Substitutions in an antibody Fv against a BetR domain protein

The binder covered a helix near the N-terminus of a BetR domain protein from Bacillota, the basic loop following it, and parts of neighbouring helices.

Target: MDSQALKVELLTKRKKAGDISDALGISKSAFYRKLKGETAFTQVEIVKIREILGITNERMIEIFFNEEVS

Starting Fv: VH: QVQLQESGPGLVKPSETLSLTCSVSGGFISRDLWTWIRQPPGKGLEWVGYITLSGSTNYNPSLKSRITISVAPSKNHFSLELTSMTAADTAVYYCARAFGEGSPTLLYWGQGTLVTVSS VL: DIVMTQSPVSLPVTPGEPASISCNSSQSLLDSDGRDLLDWYLQKPGQSPKLMIYLGDDQFFGVPDRFSGSGSGTDFTLKISRVEAEDVGVYYCMQALQYPVTFGPGTRVDIK

Predicted complex (target, then binder):
């Protein structure tokens, strides 16, 4: 998971971390652990993030499913 | 990790044109706002302007007649030209990569380069 | 242009004590979506500015928990619950509601 690209999408769409964590039903701390790569996002969570950020499937795949080095 | 680095002359004569380049390593130029900010020694920050990959620019009105910002996508560079330099233009110049069209947040900053205007 | 002001100009602090920095804008920074387009940056001595607080109150990734932002509209506050020596520097607020983007004049935090 490319954490820098996800942070960039949050900033570009003017979304706070709390907007995402609330929609996912997790704490901000849990969201930050997933963003660091300490725990994984679930498939359901990834789909919700795509919807909240309004990004394309291609962009979602780039962020969550590519072997990328941040 | 995106890194930004300013390059150009540290000393410019009055009335001459400043030309600075920002090189971008480890990243790509896309729909982001490729931004210049300056800071006179011991003073606050002043936004100079930005360019997008498509060539759209936005310049600080206080400087706009003197500013040209350009992008060289194939070289991962963007640049600042500031004409008719005076002592008031002595500053540390930063390049930055900003996000949020219409409402930029300055996430990645270069180290800054001091430009002194000296007669 | 939106004029940004900050107080105090200089804030000498004792390590372990709280600190509070105010930022005021000449007009509301709320956008049409109800978000405050106000960011806070820290410039440590000899360094470029770094993003600390995003959209008024969102602590940015990697920023220590002792930093918090509050306020809305025209009045904003950055707080440090327990100041550490590494927190020394100049704190700037920045509005991004209108071009040109404008910064506050800065608040210098230093150890007394």
């Amino acid at each position: 998971m490319d954490s820098q690209a996800l942070k960039v999408e949050l900033l570009t769409k003017r979304k706070k971390a709390g907007d995402i964590s609330d929609a996912l039903g997790i704490s901000k701390s849990a969201f930050y652990r997933k963003l660091k790569g300490e725990t994984a996002f679930t498939q359901v969570e990834i789909v919700k993030i795509r919807e909240i950020l309004g990004i394309t499937n291609e962009r979602m795949i780039e962020i969550f499913f590519n072997e990328e080095v941040s | 990790q995106v890194q930004l680095q300013e390059s150009g002359p540290g000393l410019v004569k009055p009335s001459e044109t400043l030309s600075l380049t920002c090189s971008v390593s480890g990243g790509f130029i896309s729909r982001d706002l490729w931004t210049w900010i300056r800071q006179p020694p011991g003073k606050g920050l002043e936004w100079v302007g930005y360019i997008t990959l498509s060539g759209s620019t936005n310049y600080n009105p206080s400087l706009k007649s003197r500013i040209t910002i350009s992008v060289a996508p194939s070289k991962n560079h963007f640049s600042l030209e500031l004409t008719s330099m005076t002592a008031a233009d002595t500053a540390v110049y930063y390049c930055a990569r900003a996000f949020g069209e219409g409402s930029p947040t300055l996430l990645y900053w270069g180290q800054g380069t001091l430009v002194t205007v000296s007669s | 242009d939106i004029v940004m002001t900050q107080s105090p100009v200089s804030l000498p602090v004792t390590p372990g004590e709280p600190a509070s920095i105010s930022c005021n804008s000449s007009q509301s920074l709320l956008d049409s979506d109800g978000r405050d387009l106000l960011d806070w940056y820290l410039q440590k001595p000899g360094q470029s500015p770094k993003l600390m607080i995003y959209l008024g109150d969102d602590q940015f990734f990697g920023v220590p928990d002792r930093f918090s932002g509050s306020g809305s509209g025209t009045d904003f506050t950055l707080k440090i619950s327990r100041v550490e020596a590494e927190d020394v520097g100049v704190y700037y607020c920045m509005q991004a509601l209108q071009y040109p983007v404008t910064f506050g004049p800065g608040t210098r935090v230093d150890i007394k």

Binder residues carry H: or L: for the heavy or light chain and are numbered sequentially along each; unprefixed residues are the target's. All structures and effects on binding came from a prediction model, and none was measured. Each round was built on and compared with the working design, the best so far.

Round 1. H:L107F and L:F60W enlarged two side chains, in CDR-H3 and CDR-L2, that both rested on Leu11. The pair ranked lower and was dropped. No reliable pose emerged; crowding around Leu11 was plausible, but neither substitution could be singled out.

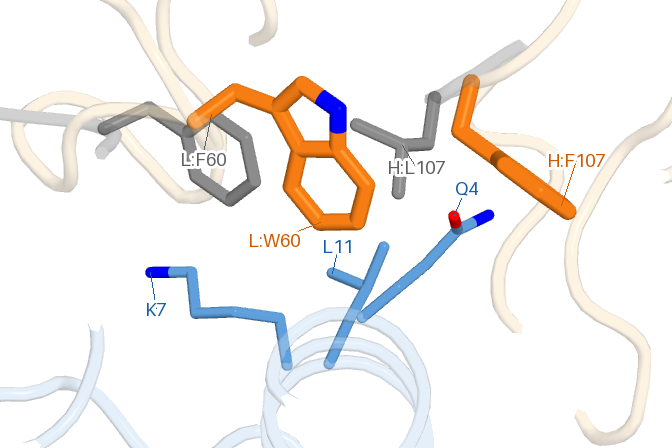
H:L107F and L:F60W near Gln4, Lys7 and Leu11, with old side chains gray, new ones orange and target residues blue. Dashes in these pictures mark polar contacts in a single prediction; the description keeps to bonds found in a majority of the models.

Round 2. L:F60L replaced the CDR-L2 ring lying against Leu11 with a smaller, branched side chain. It came out ahead in the prediction and entered the working design. L:Leu60 packed against Lys7 and Leu10, while L:Phe61 left Leu35 and picked up Leu11. Leucine probably fitted this stretch of helix better while keeping the contact nonpolar.

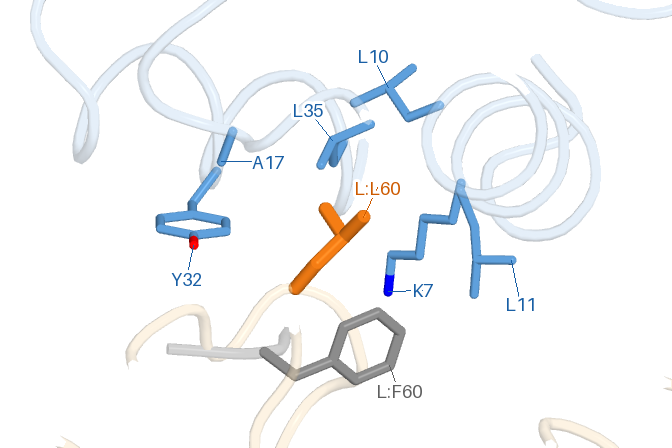
L:F60L with Lys7, Leu10 and Leu11.

Round 3. H:F99Q put an amide in place of the CDR-H3 ring that covered Val8 and Leu11. The calculation strongly disfavored it, and no dependable pose was found. Glutamine was presumably too narrow and polar to shield these hydrophobic residues.

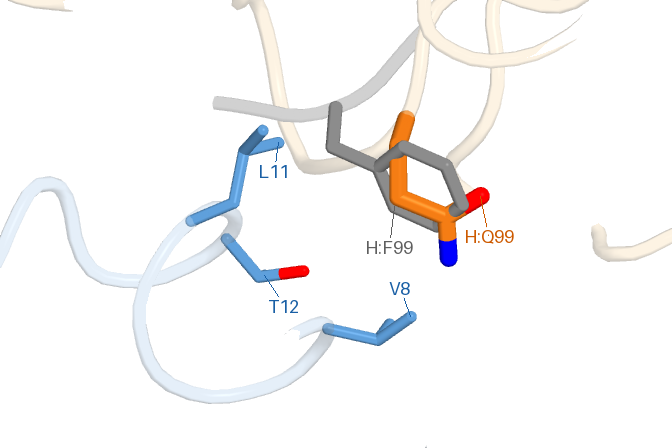
H:F99Q with Val8, Leu11 and Thr12.

Round 4. H:S103E altered a CDR-H3 residue whose backbone hydrogen-bonded to Arg14, and L:F61K removed a CDR-L2 ring touching Lys7 and Leu11. Together they ranked far lower. The complex could not be placed with confidence. A lysine beside Lys7 may have traded packing for repulsion, though the glutamate's share was unknown.

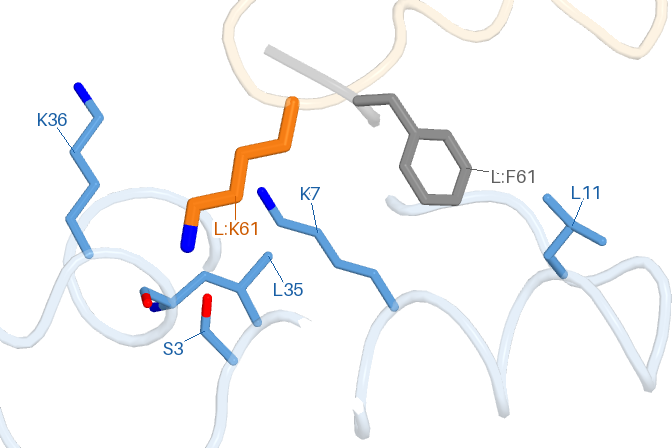
L:F61K near Lys7, Leu11 and Leu35, with the variant laid onto the earlier design's pose.

Round 5. H:L107D introduced a carboxylate where leucine had packed against Leu11. This was predicted to be severely damaging. No credible pose remained, probably because burying a charge against a hydrocarbon side chain costs hydration and offers nothing in return.

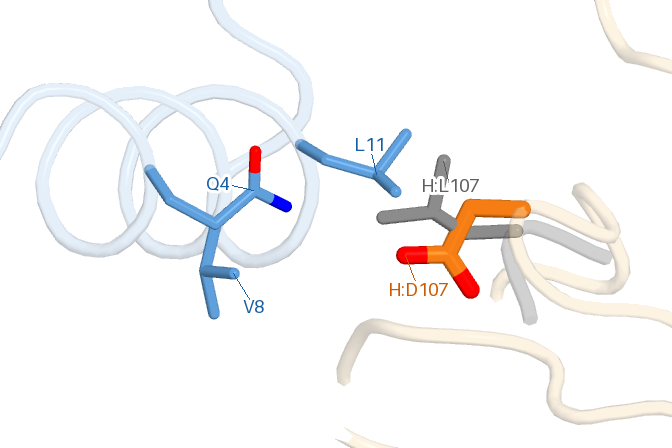
H:L107D with Gln4, Val8 and Leu11.

Round 6. H:R31S shortened a CDR-H1 arginine that formed a salt bridge with Glu9 and touched Thr12, but lay close to Arg59. Alongside it, H:F99Y added a hydroxyl to the ring over Val8 and Leu11. The pair was predicted to strengthen binding, and both were carried forward. H:Ser31 packed against and hydrogen-bonded to Thr12, and H:Tyr99 kept the ring's contacts. The H:Glu101 backbone switched from Thr12 to Arg14, which lost hydrogen bonds to H:Thr105 and the H:Ser103 backbone. Relief of charge repulsion may have helped, but this round could not divide the credit.

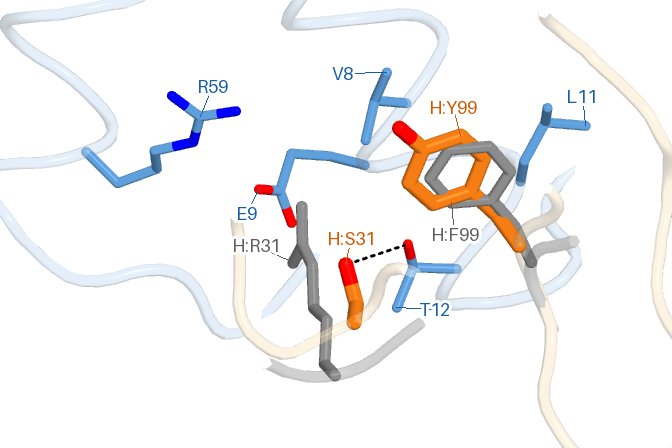
H:R31S and H:F99Y with Val8, Glu9, Leu11, Thr12 and Arg59.

Round 7. H:E101P constrained CDR-H3 at a residue that met Arg14 through its backbone. The variant fell behind in the prediction. Proline kept that hydrogen bond and added packing on Arg14, but H:Ser103 lost its bond to Arg14 and H:Ser31 its packing on Thr12. Losing an acid near a basic loop may also have mattered.

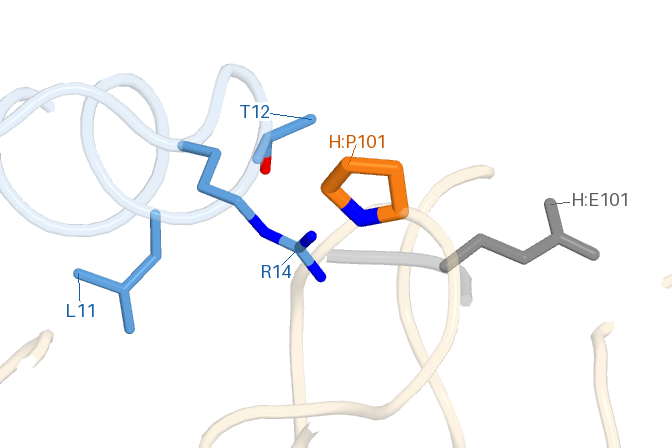
H:E101P with Leu11, Thr12 and Arg14.

Round 8. H:Y99F restored phenylalanine over Val8 and Leu11, while H:E101R reversed the charge of the residue whose backbone bonded to Arg14. The combination ranked lower. The ring's packing survived, but H:Arg101 only grazed Thr12 and Lys13, without the Arg14 bond, and H:Ser31 lost Thr12. Repulsion from the basic loop was a likely contributor, although the hydroxyl's value remained unresolved.

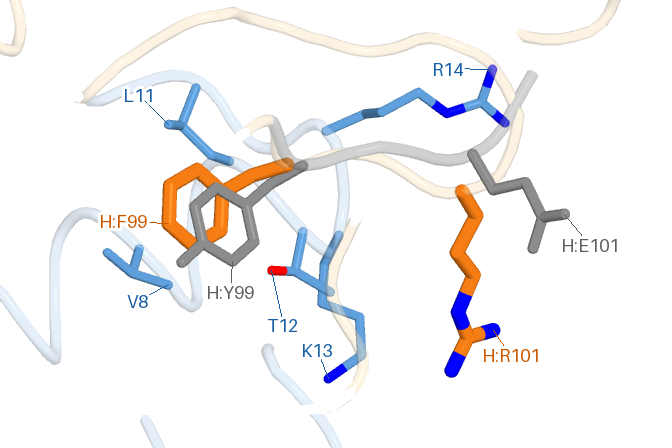
H:Y99F and H:E101R with Val8, Leu11, Thr12, Lys13 and Arg14.

Round 9. H:G100L added bulk to a CDR-H3 glycine that brushed Leu11, Thr12 and Arg14. It was predicted to weaken binding sharply. The leucine found no stable partner, H:Ser31 lost Thr12 and H:Glu101 lost Arg14, despite a new salt bridge from L:Asp31 to Arg14. The loop probably needed glycine's small size or backbone freedom.

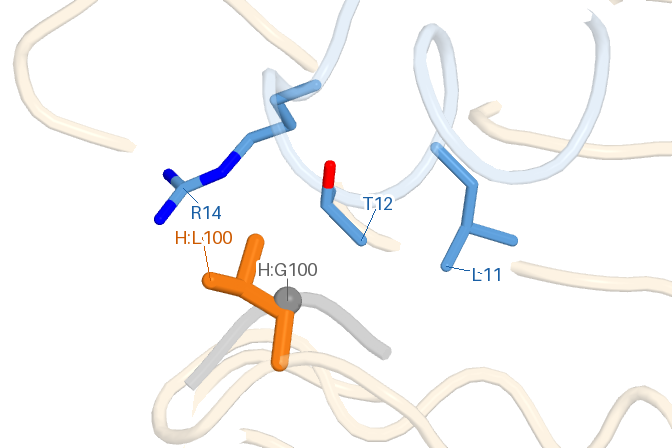
H:G100L with Leu11, Thr12 and Arg14.

Round 10. L:L30V trimmed a CDR-L1 residue that had no persistent contact with the target. It was predicted to be tolerated, ranking about level, and was not adopted. Valine also stayed clear of the target, which likely explained the indifference, although H:Leu107 gained Lys7 and L:Phe61 moved from Lys7 to Leu35.

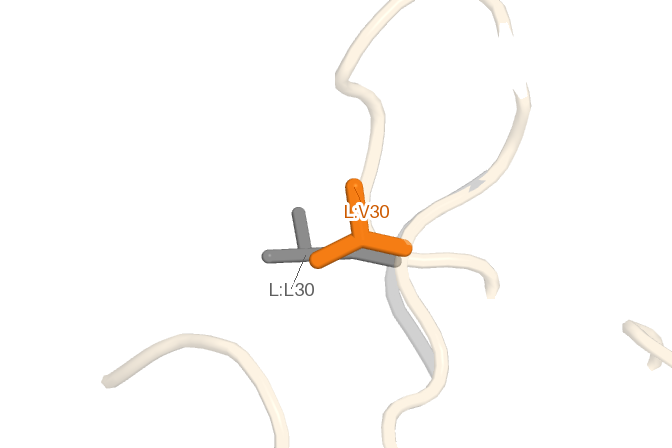
L:L30V, with no target residue close enough to be drawn.

Round 11. H:S103R replaced a serine then hydrogen-bonded to Arg14. L:Y54I replaced a framework tyrosine that packed on Leu11 and bonded to the Lys15 backbone. The calculation disfavored the pair. In a different pose, H:Arg103 lay against Thr12 and L:Ile54 retained only the Leu11 contact. Either lost hydrogen bond might have loosened the original arrangement.

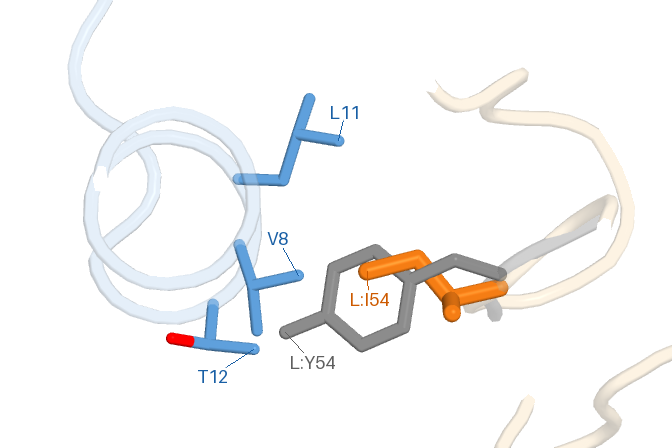
L:Y54I near Val8, Leu11 and Thr12, with the old binder laid onto the new pose.

Round 12. H:G102P stiffened CDR-H3 at a glycine that only skimmed Arg14. It ranked higher and joined the working design. Proline itself made no lasting target contact, but H:Thr105 regained its hydrogen bond to Arg14, and H:Ser103 now bonded to that residue through its backbone instead of its side chain. The benefit was probably indirect, from holding the loop in a suitable shape.

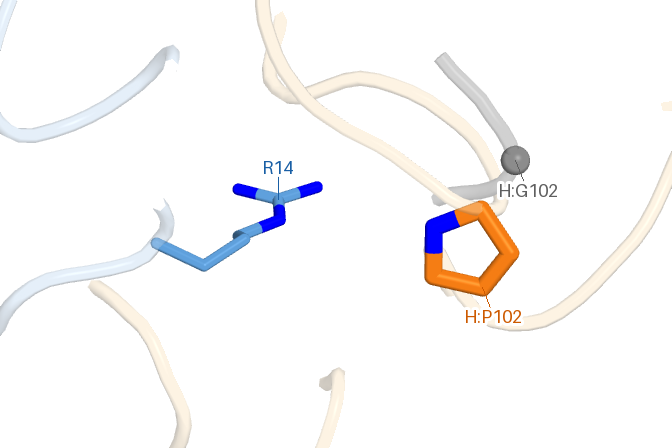
H:G102P with Arg14.

Round 13. H:S31R returned arginine to the position where serine sat against Thr12. The reversion came out behind in the prediction. It recovered the Glu9 salt bridge but brought positive charge near Lys13 and Arg59, and Arg14 lost its bonds to H:Thr105 and the H:Glu101 and H:Ser103 backbones, gaining one to the H:Ser103 side chain. This isolated a preference for serine, plausibly because repulsion outweighed the salt bridge.

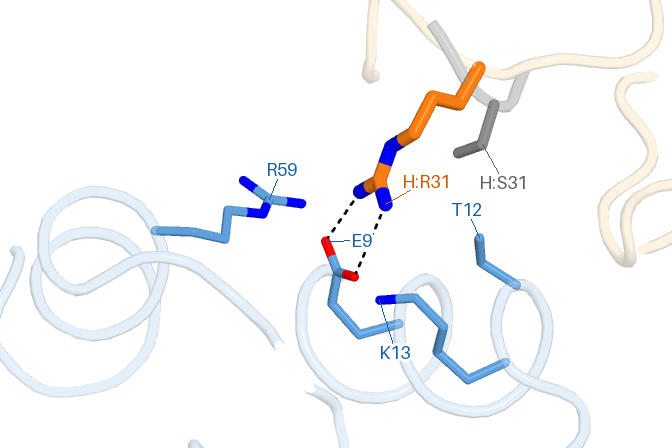
H:S31R with Glu9, Thr12, Lys13 and Arg59.

Round 14. H:Y108H changed the CDR-H3 tyrosine hydrogen-bonded to Gln4. L:D58Y replaced a CDR-L2 aspartate that packed against Lys16 and Ala17 and bonded to Tyr32 and the Ala17 backbone. The pair ranked far lower and yielded no trustworthy pose. Histidine may have fallen short of Gln4, or tyrosine may have overfilled the aspartate's polar site.

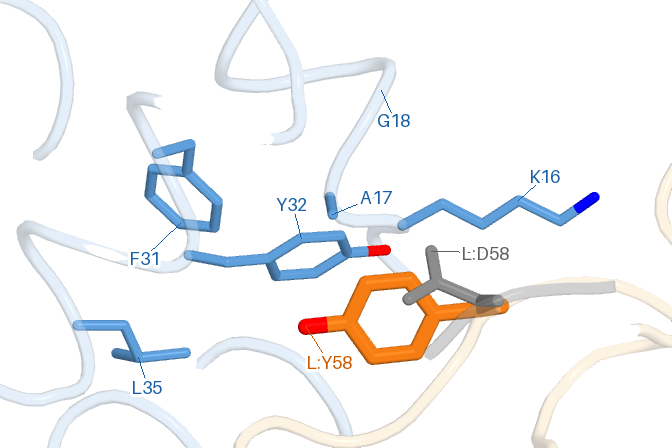
L:D58Y near Lys16, Ala17 and Tyr32, with the variant laid onto the earlier design's pose.

Round 15. L:L55P placed proline at a CDR-L2 residue that packed on Arg14 and Lys16 and made a backbone hydrogen bond to Lys16. Predicted binding weakened greatly. Proline made only glancing contact with Arg14, and neighbouring L:Tyr54 lost its bonds to the Leu10 and Lys15 backbones. Lacking an amide hydrogen and leucine's reach, proline likely disrupted the fit along the target loop.

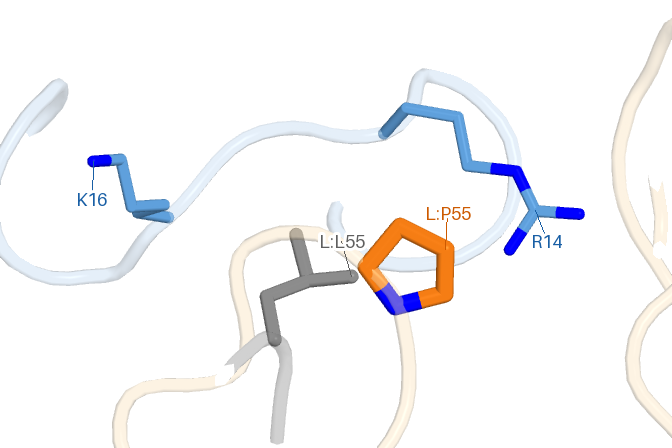
L:L55P with Arg14 and Lys16.

Round 16. H:S103Y enlarged the serine whose backbone held Arg14, and H:L107D again put an acid in place of the leucine on Leu11. The calculation heavily disfavored this variant, which had no convincing pose. The aspartate had been enough for such a drop in round 5, so little could be inferred about the tyrosine.

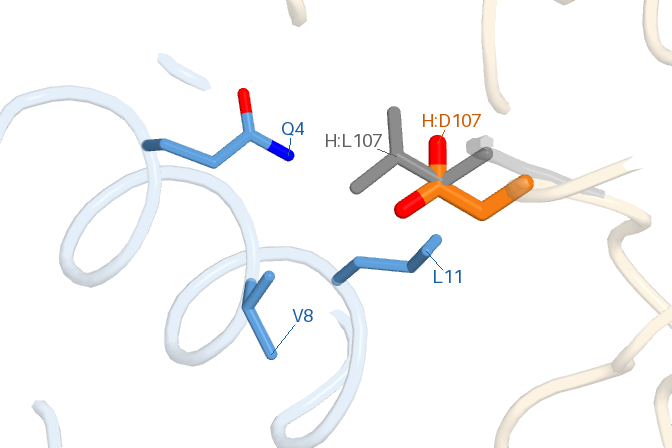
H:L107D with Gln4, Val8 and Leu11.

Round 17. L:L60N exchanged the leucine against Leu10 for a polar residue of similar size. It ranked lower. Asparagine hardly reached Lys7 and lost Leu10, while the hydrogen bonds from L:Tyr54 to Lys15 and L:Leu55 to Lys16 disappeared. Together with round 2, this suggested that the site needed hydrophobicity as well as modest size.

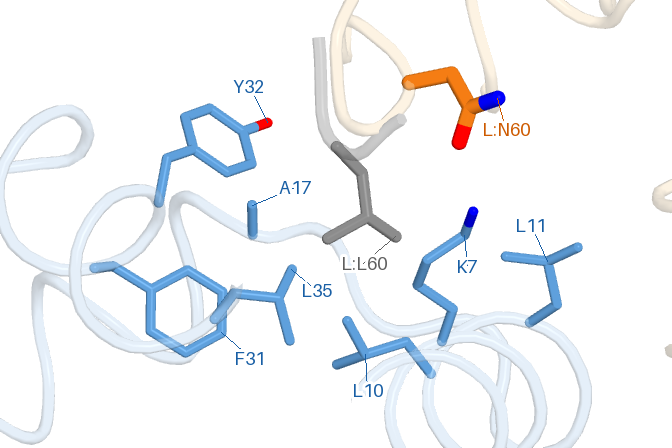
L:L60N with Lys7, Leu10 and Leu11.

The best design overall was that of round 12, carrying H:R31S, H:F99Y, H:G102P and L:F60L. It ranked far higher than the start, and its predicted interface was moderately confident.

Final Fv: VH: QVQLQESGPGLVKPSETLSLTCSVSGGFISSDLWTWIRQPPGKGLEWVGYITLSGSTNYNPSLKSRITISVAPSKNHFSLELTSMTAADTAVYYCARAYGEPSPTLLYWGQGTLVTVSS VL: DIVMTQSPVSLPVTPGEPASISCNSSQSLLDSDGRDLLDWYLQKPGQSPKLMIYLGDDQLFGVPDRFSGSGSGTDFTLKISRVEAEDVGVYYCMQALQYPVTFGPGTRVDIK

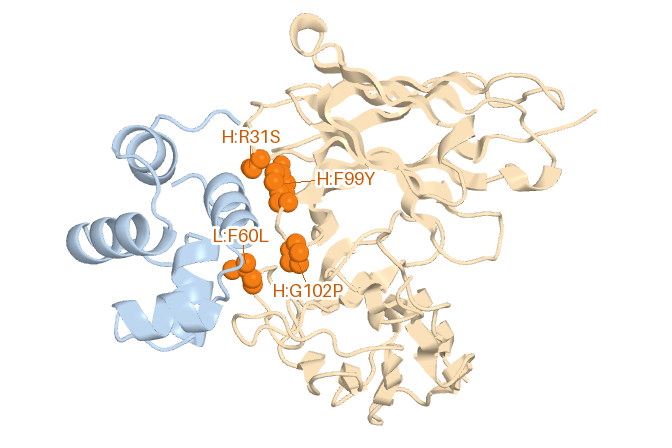
The whole final complex, with the target pale blue, the binder pale orange and side chains differing from the start as orange spheres.

The predictions favored nonpolar cover for Val8, Leu10 and Leu11: an aromatic ring at H:99 and leucines at H:107 and L:60. Around Arg14, they favored a CDR-H3 with glycine at H:100 and proline at H:102, presenting hydrogen bonds from H:Glu101, H:Ser103 and H:Thr105. Beside Thr12, serine at H:31 was preferred to arginine.

The favored design also held Lys15 through Ala17 with L:Tyr54, L:Leu55 and the acids L:Asp57 and L:Asp58, and reached Gln4 with H:Tyr108. Of these positions, only L:55 was tested alone. The calculation argued against polar or charged replacements on the hydrophobic patch, bulk at H:100, proline at H:101 or L:55, and, more tentatively, added positive charge near the target's lysines and arginines.